Engineer: A loop proline nestles against the binder, a nanobody, at this site on a CENP-V/GFA domain-containing protein from leotiomyceta.

Target: MSSGHCLCGGVKVEVSGDPVAVVLRYCLDCRKTSGSTHGLNWVVPGDLVQLEGPSKTFTKLSKAGNPVTNTFCPTCGTTVFRDGPAAPGIKFVKAGIFDGPELLATIKPQGEIFVSRRPVWMSPIEGASQKKEMME

Starting binder, numbered sequentially rather than by an antibody scheme: QVQLQESGGGLVQPGGSLRLSCAASGFTISTADMSWVRQAPGEGREWVSTIFSSGGRKYYADSVKGRFTIARDNVKNTLYLLMDSLKSDDTAVYYCARLGEYSYERAYWGQGTQVTVSS

Predicted complex (target, then binder):
């Protein structure tokens, strides 16, 4: 059981199981939704994710042309997860929303995606799979 | 070239059972996350079930839990959806999907198979 919330506390997310994967994603959209060089995502079956509070969504087409819906707190702007029809039944939960900092320290990412956009001053995570662009 | 071919749909009475098959070629089914998704007339696509490549973990939409079973046969390279206790609400075109590794932005889809549940 992992729980987190947006910056203001108004939107809460609970995950009632383990993620299937933990990944870093360096695409430009992930940079904007995370306000960082990358997004850190828990790949979670959607039926394990419970959302409470006043959230809103924003949908944008990805570079591959697939709709991607971001769910966020309209009060403070924190994005809590994204989903879309290209990954049916899956939510990509922003791991930074979780309250347990030791949880993040113990769950090492298994993959990095869009690594061609990784800043040259950042090193690859040892042991994680490295994907330059979208899966073909 | 990844290809997915669904079969096993048809007309069935309420309470009946059906087994859908999805023959995969161009990849090994055990290495991919695989899903069933359905689309009823005039509605959007609804996720049904996913089987994950690592550990074979299986997940189901609430609407089908306890009635549907996702399975794969690695020898035949085939994904299955075993549907029991069918209801009229299960009427839809059922699609098999191979999900992309981690990114999921370029899923591969089959052409679909029609399931009709009518009294």

Analyst: That is target P88, met by binder V37, W47 and L99. All structures and outcomes here are computed, not measured.

Engineer: Binder F52, in CDR2, rests on target V20, P45 and I90. F52->L: keep or toss?

Analyst: Toss; predicted binding worsens. No reliable pose emerges, but leucine may cover this hydrophobic patch less well than a ring.

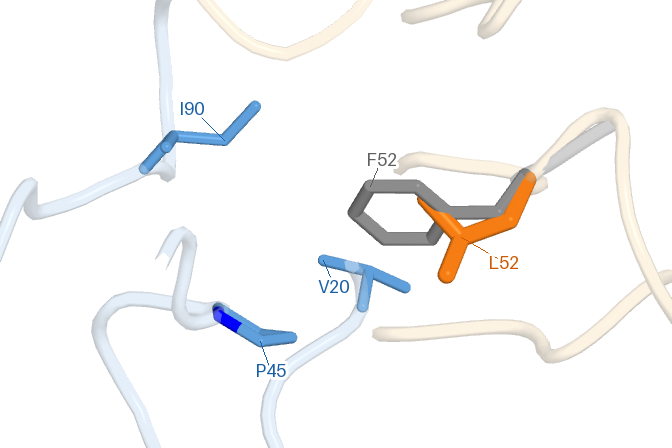
F52->L overlaid on the earlier pose, with the old side chain gray, the new orange, and target V20, P45 and I90 blue. These views use one predicted model apiece and draw its polar contacts as dashes; the text goes by what most predictions agree on, which may be fewer bonds.

Engineer: In CDR3, Y102 touches target A21, V23, G111 and I113, S103 grazes the surface, and Y108 has no stable contact. Are Y102->K, S103->M and Y108->A worth it?

Analyst: Probably not; binding is predicted to fall. The pose is uncertain. Lysine may suit that nonpolar patch poorly, though no substitution is isolated.

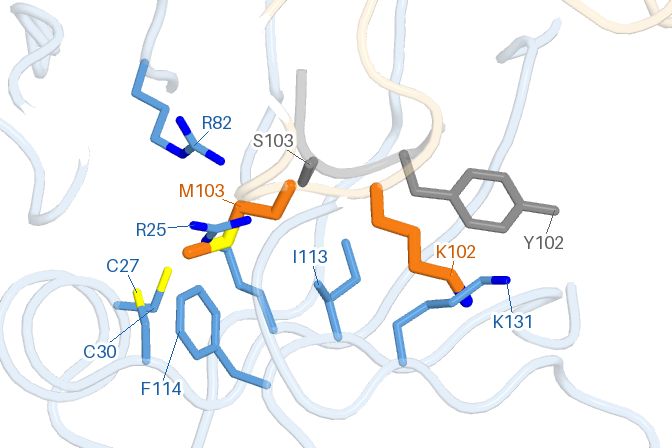
S103->M and Y102->K overlaid on the earlier pose, near target R25, I113 and K131.

Engineer: CDR3's E101 forms a salt bridge with target K131. Tell me plainly whether E101->D helps or harms.

Analyst: Neither, really, in the prediction. The shorter acid keeps the bridge, while binder D62 comes near the like-charged target D47. E101 stays.

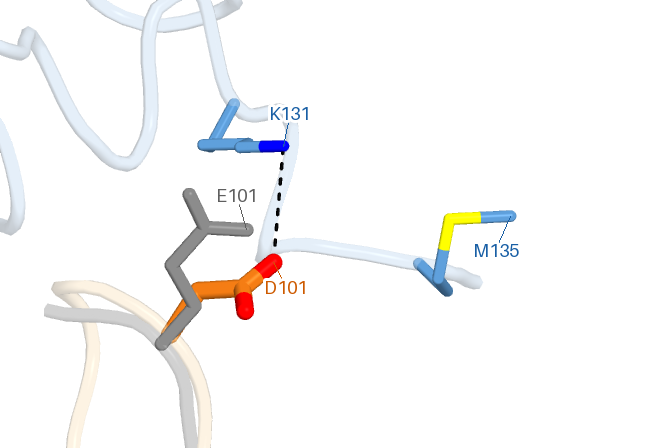
E101->D with target K131 and M135.

Engineer: Binder E105 pairs with target R25 and contacts N66 and M134. Does combining E101->K, E105->W and Y108->N gain or lose affinity?

Analyst: It loses predicted affinity. Its contacts are unresolved, but removing both acids that face target K131 and R25 is a plausible cause.

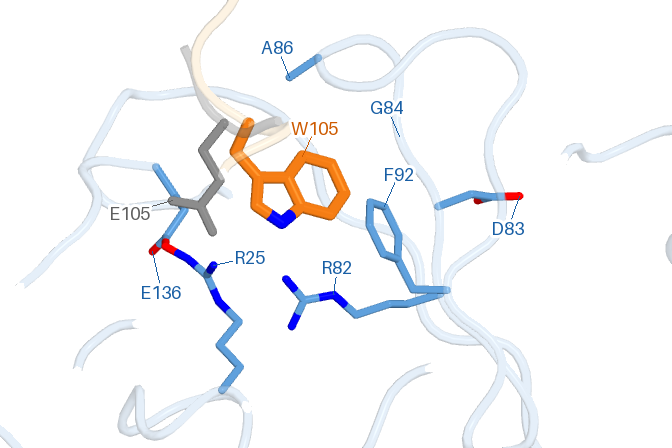
E105->W with target R25, R82 and F92.

Engineer: True or false: Y108->M alone, at a position without a steady partner, binds less tightly than the running best.

Analyst: False; modelled binding is roughly equal, though the pose is doubtful. Y108 probably contributes little, and it stays.

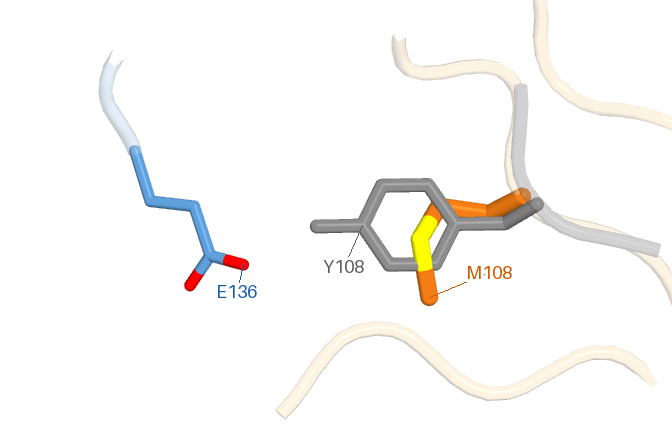
Y108->M with target E136.

Engineer: CDR3's Y104 lies against target V43, A87, I90 and F92. Y104->W: keep or toss?

Analyst: Toss; computed binding worsens. The variant cannot be placed reliably, but the larger ring may crowd this hydrophobic cluster.

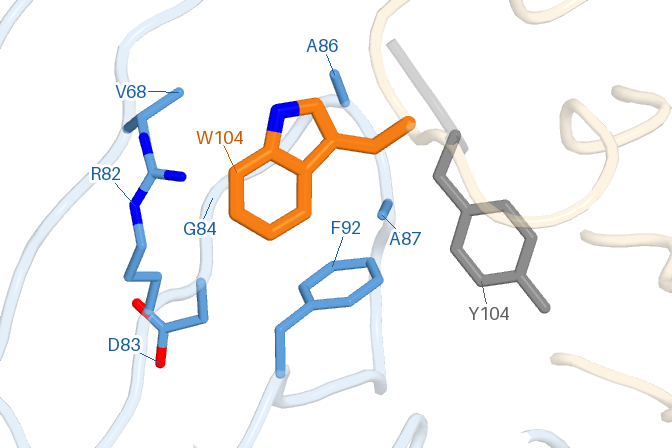
Y104->W with target R82, A87 and F92.

Engineer: Back at the target's V20, P45 and I90 patch, is F52->M worth it?

Analyst: Probably not; weaker binding is expected, with no dependable pose. Both leucine and methionine fall short, suggesting that a flat ring matters beyond hydrophobicity.

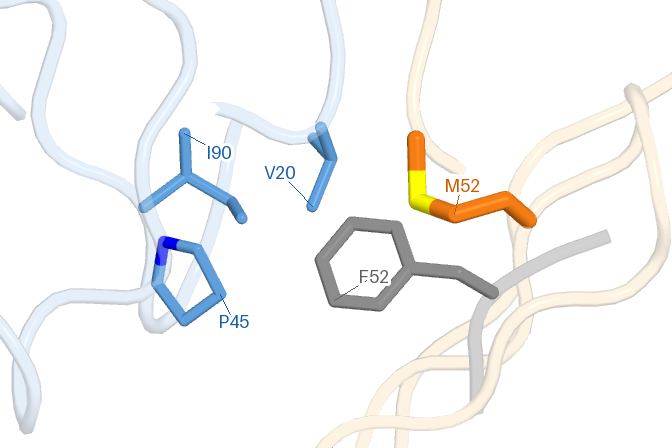
F52->M with target V20, P45 and I90.

Engineer: CDR2's S54 makes no lasting target contact. Does S54->K help or harm?

Analyst: It helps greatly in the prediction, and becomes the running best. K54 has no steady partner either. Binder Y102 gains a hydrogen bond to target Q110's backbone but loses I113, and binder Y104 reaches target A21. These shifts don't readily explain so large a gain.

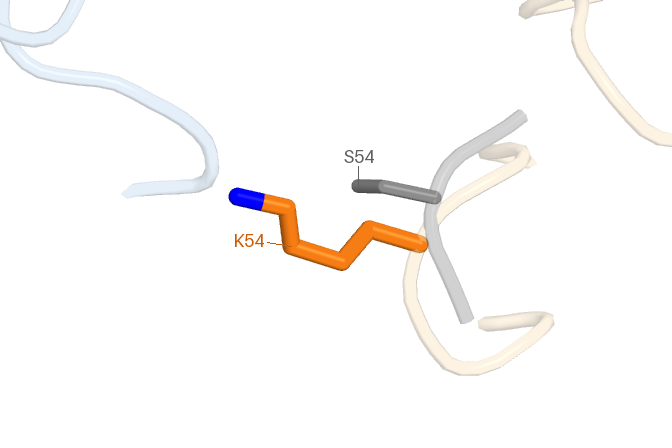
S54->K, with no target residue close enough to draw.

Engineer: Besides Y102 on its patch, binder Y59 touches target P45 and L48, and binder R106 meets target P85, A86 and P88. Do Y59->F, Y102->W and R106->Y together gain or lose affinity?

Analyst: They gain predicted affinity and are carried forward. W102 adds target I113 and K131, and hydrogen-bonds to S129 instead of Q110. F59 adds target D47. Y106 loses the hydrogen bond to target P85 but keeps the backbone bond to A86. Tryptophan's broader face may help, but the credit cannot be divided.

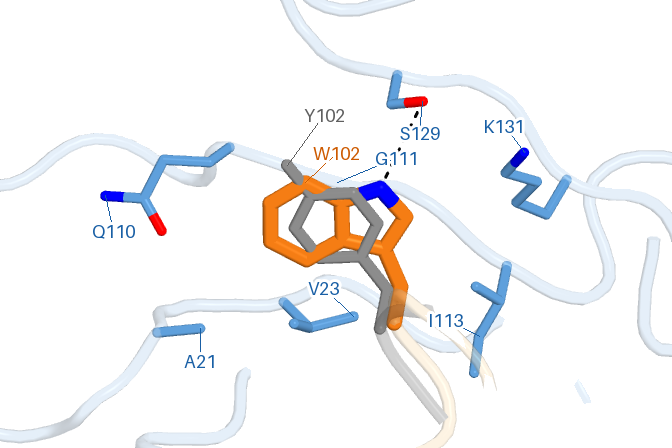
Y102->W with target V23, I113, S129 and K131.

Engineer: Binder F59 touches target P45, D47 and L48, Y104 sits in its hydrophobic cluster, and A107 brushes target M135. True or false: F59->W, Y104->A and A107->V bind less tightly than the running best.

Analyst: True, far less tightly by prediction. No trustworthy pose results. Alanine probably leaves the cluster uncovered, though the other substitutions may contribute.

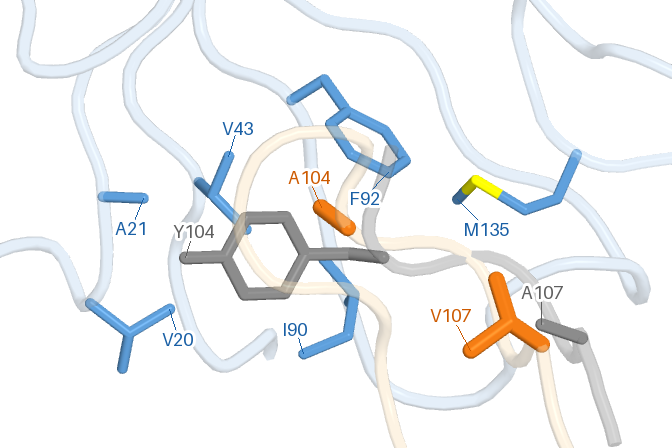
Y104->A and A107->V with target V43, I90, F92 and M135.

Engineer: W102 spans the target from A21 and V23 across to S129 and K131. W102->I: keep or toss?

Analyst: Toss; modelled binding worsens. Isoleucine loses target A21, Q110 and the S129 hydrogen bond, while binder Y104 loses target V20 and I90. The large ring seems to support neighboring packing too.

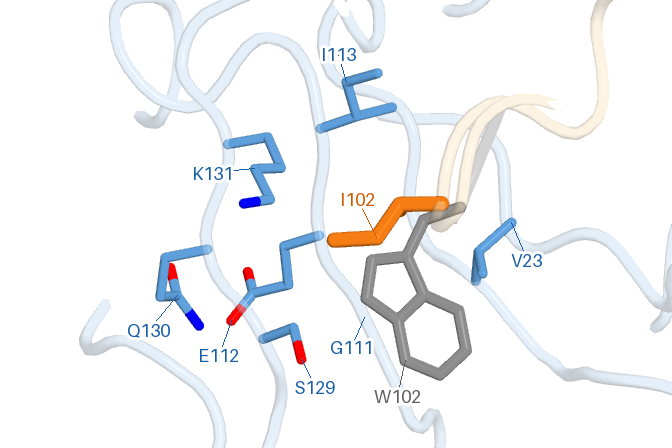
W102->I with target V23, I113 and S129.

Engineer: Binder R57 hydrogen-bonds to target D18's backbone, S103 skims target F92 and I113, and Y106 bonds to target A86. Are R57->K, S103->I and Y106->P worth it?

Analyst: Probably not; binding is predicted to fall sharply. I103 settles against target I113 and M134, but both hydrogen bonds vanish. Proline has no backbone NH to donate, which may explain part of the loss.

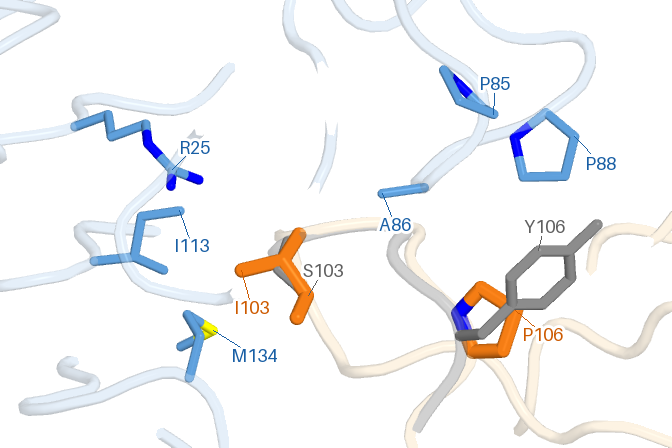
S103->I and Y106->P with target A86, P88, I113 and M134.

Engineer: Take R57->K with the reversals F59->Y and W102->Y, at positions facing target D18, D47 and S129 respectively. Does that help or harm?

Analyst: It harms predicted binding. The hydrogen bonds to target D18 and S129 disappear, as does some packing on A21 and D47. A new bond from binder S103 to target M134's backbone apparently cannot compensate.

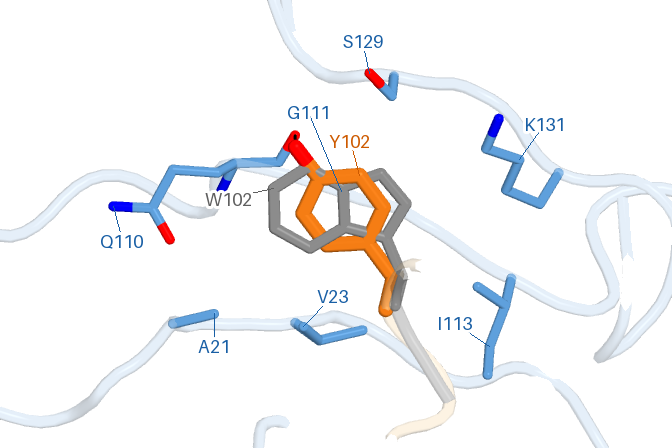
W102->Y with target V23, Q110 and S129.

Engineer: Y106 leans on target A86 and P88. Does Y106->V gain or lose affinity?

Analyst: It gains computed affinity and becomes the running best. Valine keeps the A86 backbone bond and P88 contact, and binder V37 regains P88. A compact side chain may let that target loop settle closer.

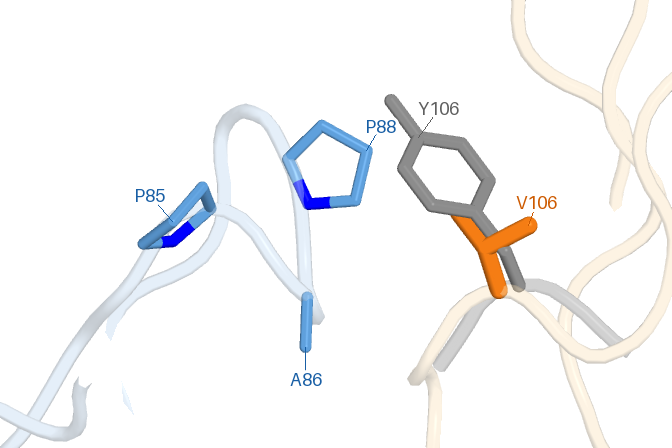
Y106->V with target P85, A86 and P88.

Engineer: E105 now bridges to target R25 and touches A86. True or false: E105->M binds less tightly than the running best.

Analyst: False; predicted binding is roughly equal. Methionine keeps the A86 contact without the salt bridge, so that bridge seems dispensable. E105 stays.

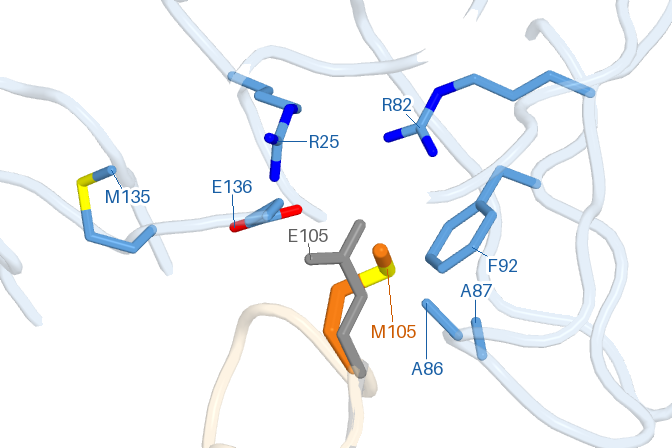
E105->M with target R25, R82 and A86.

Engineer: Which variant is best overall?

Analyst: The one carrying S54->K, Y59->F, Y102->W and R106->V, predicted to bind far better than the start: QVQLQESGGGLVQPGGSLRLSCAASGFTISTADMSWVRQAPGEGREWVSTIFSKGGRKFYADSVKGRFTIARDNVKNTLYLLMDSLKSDDTAVYYCARLGEWSYEVAYWGQGTQVTVSS

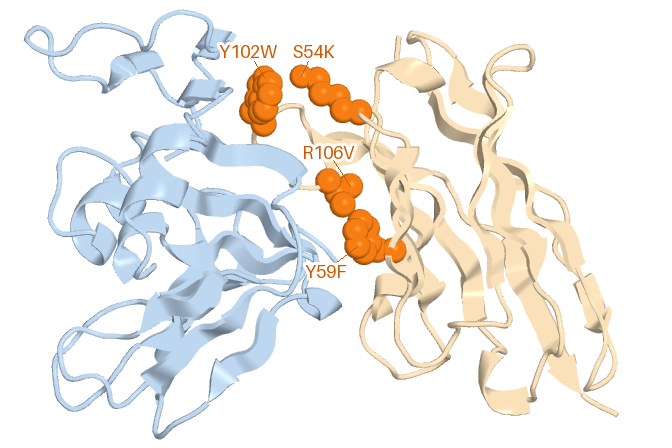
The final complex, with the target pale blue, the binder pale orange and changed side chains as orange spheres.

Engineer: What does this target want from a binder?

Analyst: The predictions favor aromatic rings fitted to its hydrophobic patches: F52 on target V20, P45 and I90, Y104 on target V43, I90 and F92, and W102 reaching from target A21 to S129. They favor a compact V106 that bonds to target A86's backbone and joins binder V37, W47 and L99 around target P88. K54 is strongly favored for unclear reasons.

Binder R57, K65 and E101 supply polar contacts to target D18, D47 and K131, though their individual worth is unsettled. Positions 105 and 108 tolerate methionine. The predictions argue against aliphatic replacements at 52 or 102 and tryptophan at 104, and, from combined substitutions only, against alanine at 104, proline at 106 and lysine at 101 or 102.